# Side-chain swaps in a minibinder against single-stranded DNA-binding protein

The target is single-stranded DNA-binding protein from Bacillales.

Target sequence: MNQVALVGRITKDPILRRISEGRMQTSIILAVNRNFKNQNGEVDTDFVLCTMWGKTAENTAKHCGKGSLIGVGGRIQSRTYEREDKSRVYVTEVIGEDIRFISTKERKNTNLYGEPAVTEQQQEESNAKQHFNLPEREKEGLPIF

Starting minibinder: GPRIVRELAEYLGSYSPSEMEQVLEQFLEALEAYDKEAVDNGTVQNVVIDREGNRVFITVMYLDPKGEPVLFIVTIRLKQ

Co-folded model of the target and the binder:
């Protein structure tokens, strides 16, 4: 059994992006208050990275802005990445499968794809210019930093 | 190199040296444009990397110098 249930507030307008042939994705940071006070008499907040795919991603991005209160029903996904020395890095993420819109806020930016510092469009244009205008480097099989 | 770039490199061991260089260079350029303070002072909390062909989709949650969580997303195009 793999089940997650969270209720919290979206911390920033969701950004919708296309990963492949119509497959949509959005990620959010969900702010979830703890139900007790810490040693300083304050309620701590857990900030949880949640990822949604497909129609769920589209609906979340279309219906929610910063401050929206939502319920996230989903699952934990474990991912593995390799370090250069072949040791493993493990990452845990929440996959949102069922989103409940409890109290939504309007987006400040009506463009669902947002205006991040680097968009897919900006990145592709930059890469094309670099590829066109820069000589190719020889491959040496070594890290190049 | 910058702390956040060194942290991201920990997730790229399966990439060729050329691919890793391209990812890190474009990520750094993008982050500098987005949040210059984060380049030296941001602390990575979570990373999700997806790849489709020659495109790499990176989602990073980091803490800024004030301890506030930030979500940074970028798409990187690899060239041959």
């Amino acid at each position: 059994m793999n089940q997650v249930a969270l209720v919290g507030r979206i911390t920033k307008d969701p950004i919708l992006r296309r990963i492949s042939e119509g497959r949509m994705q959005t990620s959010i940071i969900l702010a979830v208050n703890r139900n007790f006070k810490n040693q300083n008499g304050e309620v701590d907040t857990d900030f949880v990275l949640c990822t949604m795919w497909g129609k769920t991603a589209e609906n979340t991005a279309k219906h929610c802005g910063k401050g929206s209160l939502i319920g996230v029903g989903g699952r934990i996904q474990s991912r593995t990445y390799e370090r250069e020395d072949k040791s493993r890095v493990y990452v845990t993420e929440v996959i949102g499968e069922d989103i409940r819109f409890i109290s939504t806020k309007e987006r400040k930016n009506t463009n669902l794809y947002g205006e991040p510092a680097v968009t897919e469009q900006q990145q592709e244009e930059s890469n094309a210019k670099q590829h066109f205008n820069l000589p190719e480097r020889e491959k040496e099989g070594l890290p190049i930093f | 190199g910058p702390r956040i770039v060194r942290e991201l490199a920990e997730y790229l061991g399966s990439y060729s040296p050329s691919e890793m260089e391209q990812v890190l260079e474009q990520f750094l350029e993008a982050l500098e444009a987005y949040d210059k303070e984060a380049v030296d002072n941001g602390t990575v909390q979570n990373v999700v990397i997806d790849r489709e062909g020659n495109r790499v989709f990176i989602t990073v949650m980091y803490l800024d110098p004030k301890g506030e969580p930030v979500l940074f997303i970028v798409t990187i195009r690899l060239k041959q």

All structures and binding effects here are computed predictions, and experiments might show something different.

1. Introduced together, E21L and A33L are predicted to impair binding. Neither original residue, both in the binder's second helix, holds a steady contact with the target. Leu33 now rests against target Pro135, while Leu21 finds no partner. Trading a charge for an unpartnered greasy side chain may outweigh that gain, and the starting design stays.

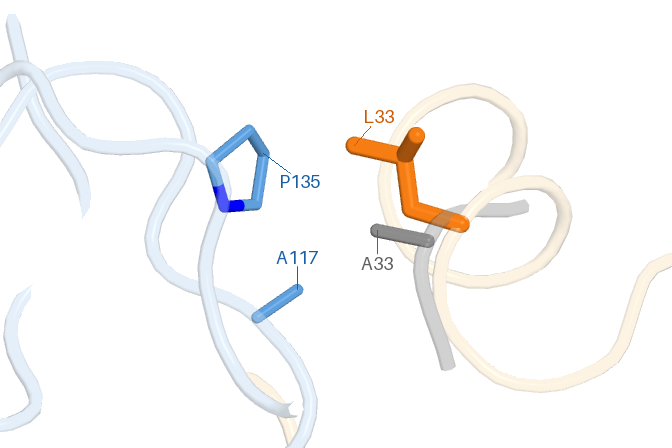
A33L near target Ala117 and Pro135, with the old side chain gray, the new one orange and target residues blue. In every panel, a dashed line is a polar contact in that particular model; a bond that most other predictions lack is treated as absent in the text.

2. With M20R, the binder is predicted to outperform the starting design. Met20, in the second helix, has no lasting partner, whereas arginine lies against target Glu84 and forms a salt bridge with it. The binder moves somewhat, and the charge pairing plausibly explains the gain. M20R is carried forward.

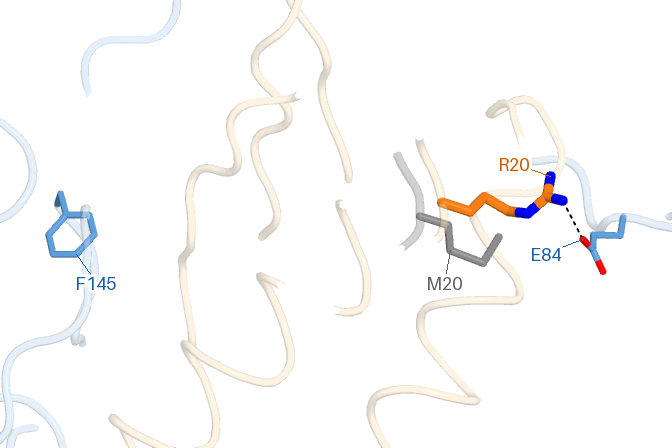
M20R with target Glu84 and Phe145.

3. Carrying Q26Y and L71F, the binder is expected to be far weaker than the best design so far. Helical Gln26 has no steady contact, but Leu71, in the third strand, nestles against target Ser27, Ile28 and Ile29. The variant cannot be placed reliably. Phenylalanine may be too bulky here, though either swap could be responsible.

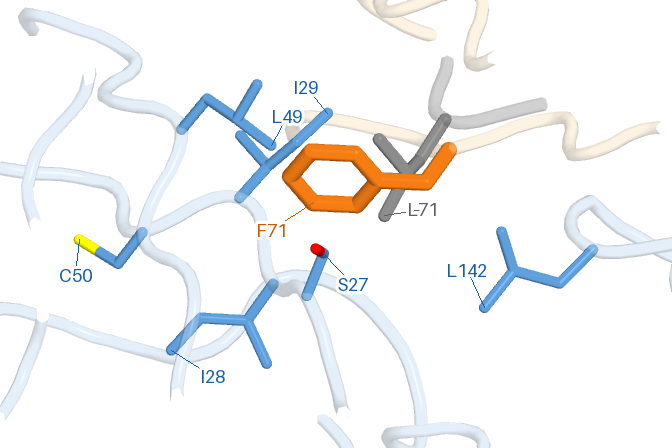
L71F overlaid on the earlier design's pose, near target Ser27, Ile28 and Ile29.

4. For the D50N variant, modelled binding is far worse. Asp50, in the binder's first strand, forms a salt bridge with target Arg79. Asparagine, similar in size but neutral, keeps no steady contact, and the binder sits differently. The negative charge therefore seems important.

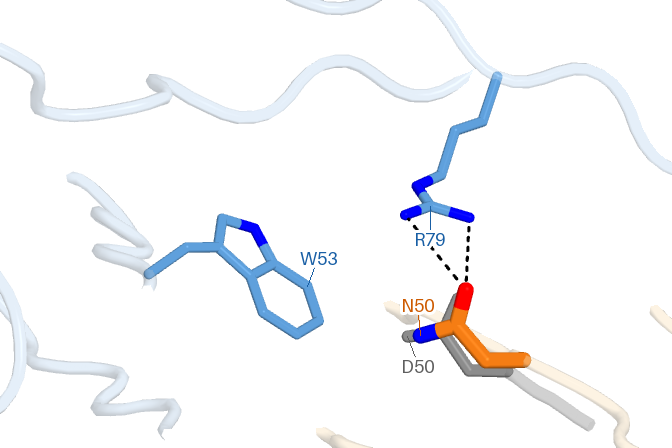
D50N with target Trp53 and Arg79.

5. Next is V47S, and predicted binding worsens sharply. Val47, in the first strand, only grazes target Tyr81 and Val91, yet serine leaves no dependable bound arrangement. Such light contacts hardly explain the loss; perhaps a branched, nonpolar side chain supports the strand itself.

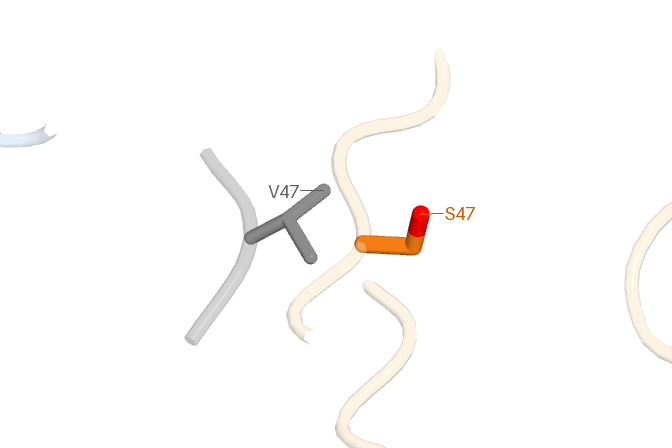
V47S overlaid on the earlier design's pose, with no target residue close enough to draw.

6. When introduced together, D35E and F72D severely impair predicted binding. Binder loop position 35 has no steady partner either way. Phe72, in the third strand, lies against target Pro143, whereas aspartate merely brushes target Arg83. Binder Tyr11 and Leu71 also lose contacts, although Met61 gains one. Replacing an aromatic ring with a charge is a plausible cause, but is not tested alone.

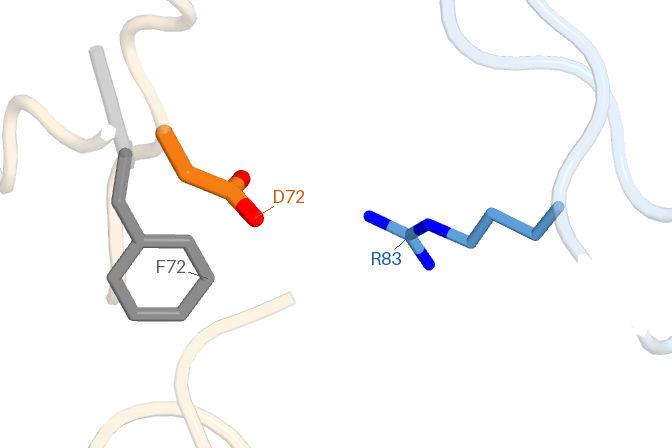
F72D near target Arg83, with the old binder overlaid on the new pose.

7. With V70P, the binder is predicted to fall far below the best design so far. Val70 lightly touches target Ile29 and Gly141, and the proline variant has no trustworthy placement. Proline restricts the backbone and lacks an amide hydrogen, so it may distort the binder's third strand.

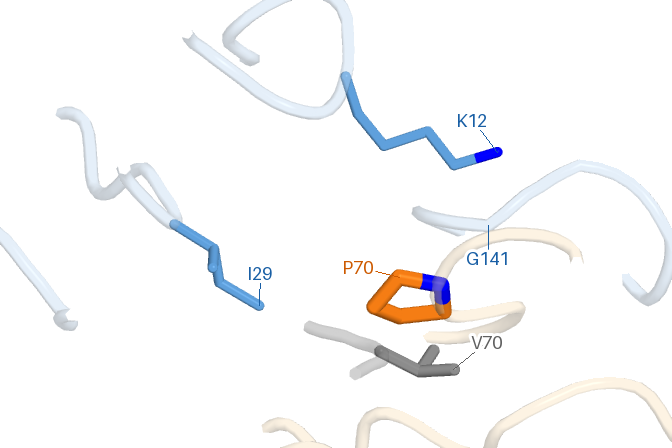
V70P overlaid on the earlier design's pose, near target Lys12, Ile29 and Gly141.

8. Carrying L12Y and R55L, the binder is expected to be much weaker. Its loop residue Leu12 skims target Glu82, and Arg55, in the second strand, hydrogen-bonds to the backbone of target Ile19. A leucine side chain cannot make that bond, but with no reliable structure for the variant, the cause stays open.

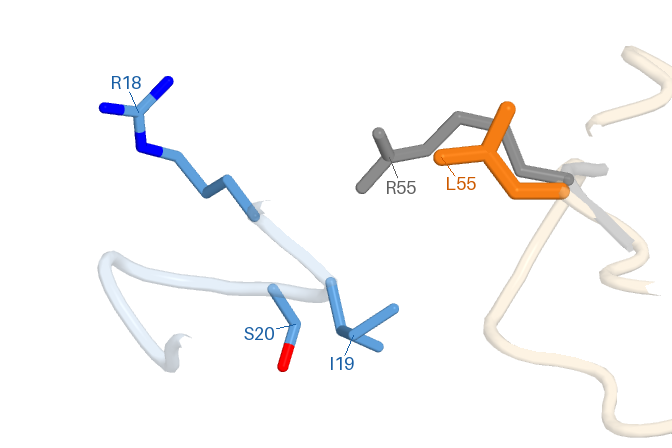
R55L overlaid on the earlier design's pose, near target Arg18, Ile19 and Ser20.

9. For the A33H variant, computed binding is about the same. The binder moves a little, but neither alanine nor histidine engages the target steadily from this helix position. The design with M20R alone remains the best so far.

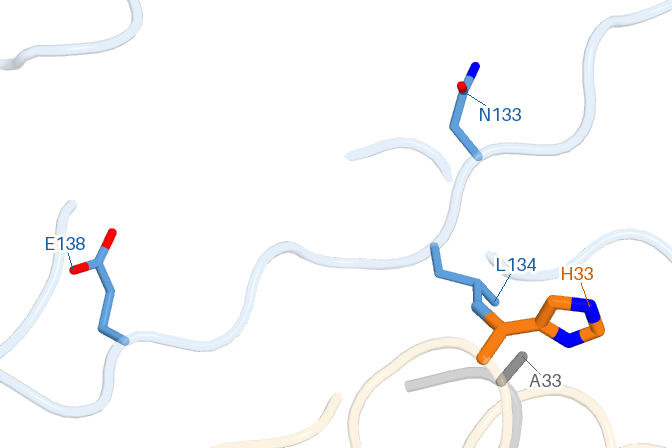
A33H with target Asn133, Leu134 and Glu138.

10. The swaps here are D35N and E52D, and predicted binding holds. Binder position 35 still lacks a steady partner. In the first strand, Asp52 sits against target Ser20 as Glu52 does, so the shorter acid appears sufficient. Neither swap is kept.

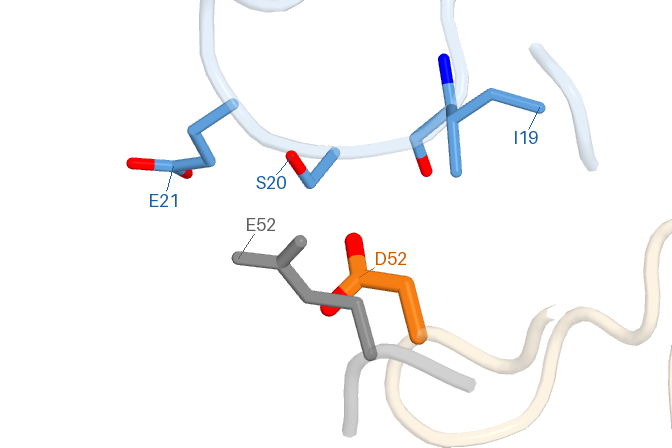
E52D with target Ile19, Ser20 and Glu21.

11. Introduced into this binder, E10D and V48I have little effect on predicted binding. Asp10, in the first helix, preserves the salt bridge to target Arg83, and Ile48, in the first strand, still lies against target Arg79 and Glu93. Binder Tyr34 picks up target Phe145 without evident benefit. Both swaps conserve the chemistry, and neither is adopted.

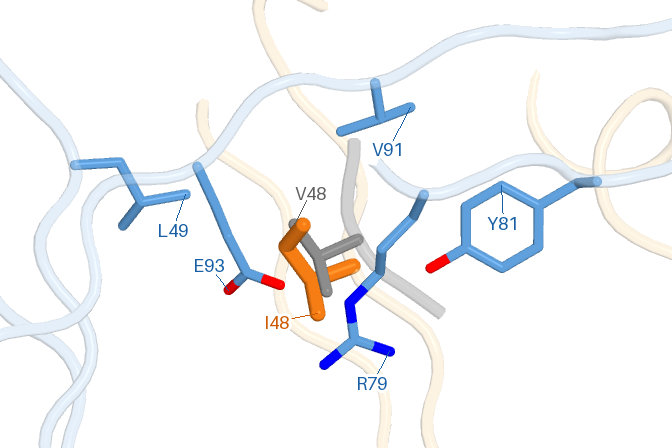
V48I with target Arg79, Glu93 and neighbors.

12. With Q26I, the binder is predicted to perform like the best design so far. Neither side chain holds on to the target. Elsewhere, binder Met61 gains target Phe47 while binder Arg55 loses its backbone partner, changes that may offset each other. The swap is set aside.

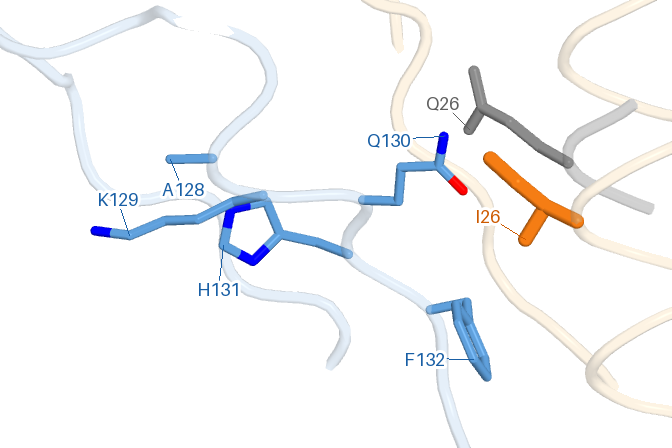
Q26I with target residues Ala128 through Phe132.

13. Carrying E10D and I73Q, the binder is expected to bind about as well as before. Asp10 again pairs with target Arg83. Loop residue Ile73 leans on target Arg17, which glutamine only brushes, while binder Thr59 gains contact with target Leu49. Close packing at position 73 seems dispensable, and the pair is not retained.

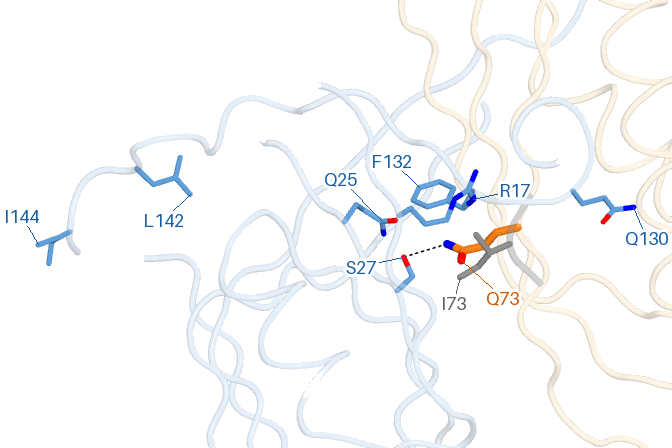
I73Q with target Arg17, Gln25, Ser27 and neighbors.

14. For the V48N variant, modelled binding is worse. Binder Val48 fits against target Arg79 and Glu93; asparagine hydrogen-bonds to both but stays packed only against Arg79. New hydrogen bonds need not help: they may fail to repay the cost of stripping water from an amide, and asparagine suits a strand less well than valine or isoleucine.

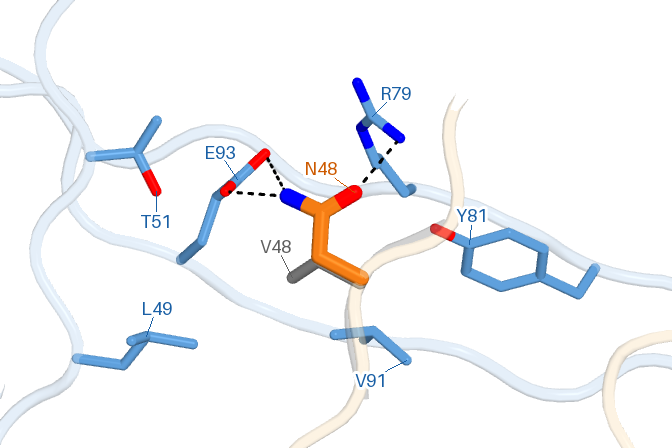
V48N with target Arg79, Glu93 and neighbors.

15. This trial tests I73W, and predicted binding holds. Tryptophan keeps the contact with target Arg17 and adds target Ile15 and Phe132, but binder Ile49 loses its backbone hydrogen bond to target Arg79. Gain and loss may cancel, and Ile73 stays.

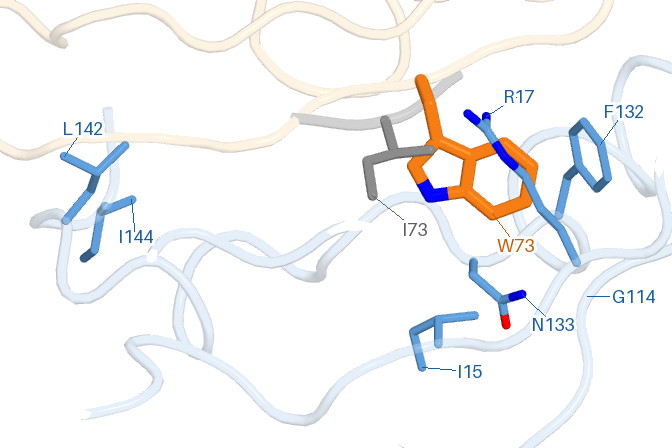
I73W with target Ile15, Arg17, Phe132 and neighbors.

16. Introduced together, D50E and I76V leave predicted binding about level. Glu50 keeps the salt bridge to target Arg79, adds one to target Arg23 and meets target Trp53, while binder Ile49 loses its backbone bond to Arg79. Position 76, in the binder's fourth strand, remains unengaged. The pair is not kept, but the result fits a need for negative charge at position 50.

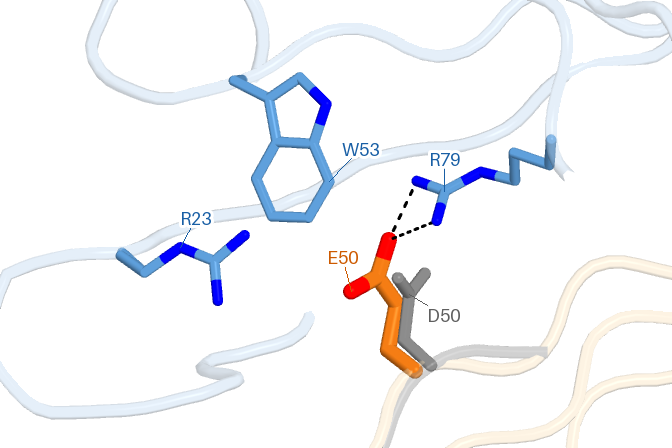
D50E with target Arg23, Trp53 and Arg79.

17. With E32Q and K79G, the binder is predicted to roughly match the best design so far. Neither its helix position 32 nor its loop position 79 contacts the target steadily, before or after. Binder Tyr34 reaches target His131 to no clear advantage, and both swaps are left behind.

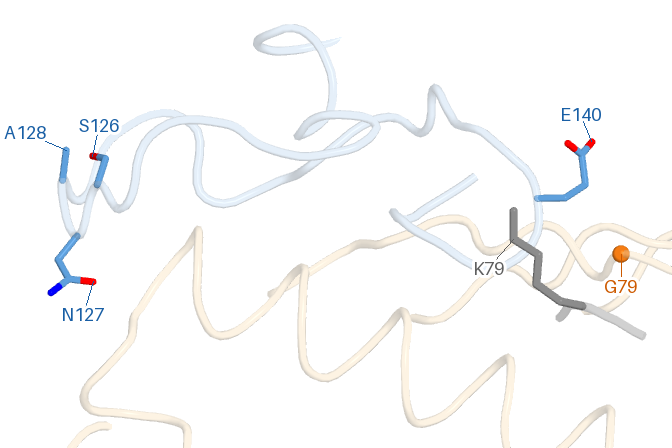
Binder swap K79G with target Ser126, Asn127, Ala128 and Glu140.

18. Carrying V47I and V70D, the binder is expected to be stronger than the best design so far. Ile47, like valine, only grazes target Tyr81 and Val91, while Asp70 trades faint contacts for a salt bridge with target Lys12. Binder Asp50 gains target Trp53, and binder Met61 gains target Phe47 and Leu49, though binder Ile49 loses its backbone bond to target Arg79. The new charge pair is an appealing explanation, but neither swap is isolated. Both are carried forward.

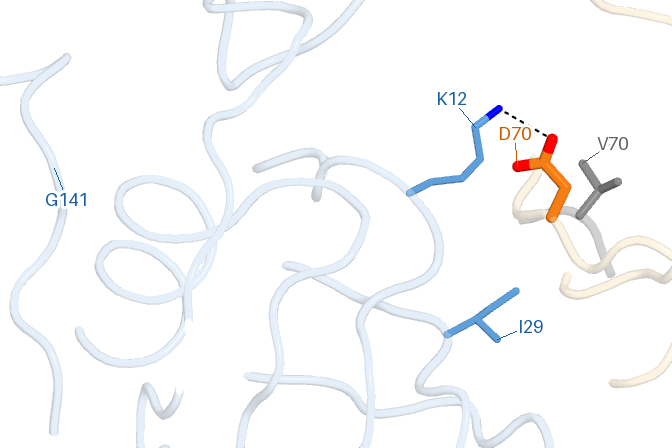
V70D with target Lys12, Ile29 and Gly141.

19. For the variant adding Q26W and V74P, modelled binding is better. Where Gln26 has no steady partner, tryptophan spreads across target Val118, Gln123, Ser126, Leu134 and Pro135. In a binder loop, Pro74 gives up valine's backbone hydrogen bond to target Arg17. Binder Ile49 regains its bond to target Arg79, and binder Leu63 meets target Phe47. The broad ring may cover surface that isoleucine cannot reach, but the credit belongs to the pair, and both are kept.

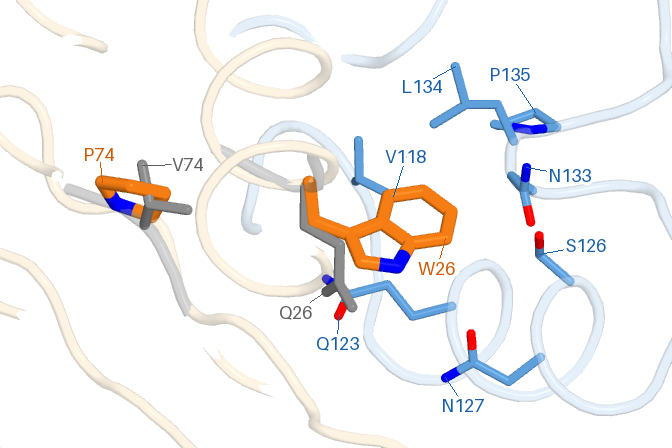
Q26W and V74P near target Val118, Gln123, Ser126, Leu134 and Pro135, with the old binder overlaid on the new pose.

The best design overall carries M20R, Q26W, V47I, V70D and V74P. It is predicted to bind far better than the start, with a confidently modelled interface.

Final sequence: GPRIVRELAEYLGSYSPSEREQVLEWFLEALEAYDKEAVDNGTVQNIVIDREGNRVFITVMYLDPKGEPDLFIPTIRLKQ

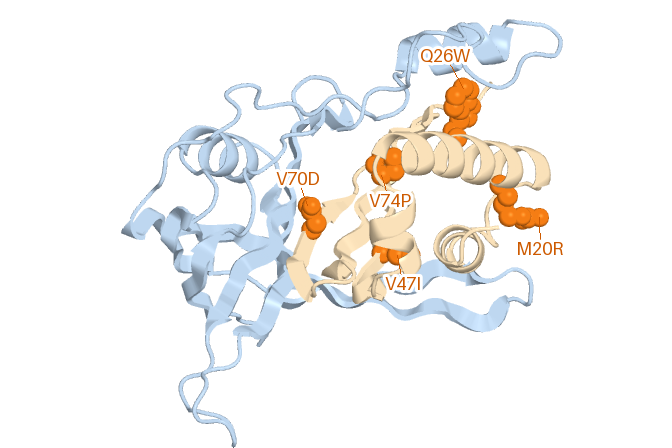
The final complex, with the target pale blue, the binder pale orange and side chains that differ from the start as orange spheres.

The predictions favor a binder whose strands make backbone hydrogen bonds to the target, from Ile49 to target Arg79 and Tyr81, and from Ile58 to target Arg17. Around these they favor branched nonpolar side chains at binder positions 47 and 48, with binder Met61 and Leu71 covering target Ile29. Complementary charges complete the core: an acid at binder position 50 for target Arg79, another at 10 for target Arg83, and arginine at 20 for target Glu84. Binder Asp70 facing target Lys12 and binder Trp26 near target Leu134 are also favored, though each is seen only alongside another swap. Binder position 73 tolerates varied side chains.

The predictions argue against neutralizing binder position 50, placing small polar residues at 47 or 48, and putting proline in the strand at 70. Less certainly, since the evidence comes from paired swaps, they favor leaving binder Arg55, Leu71 and Phe72 in place.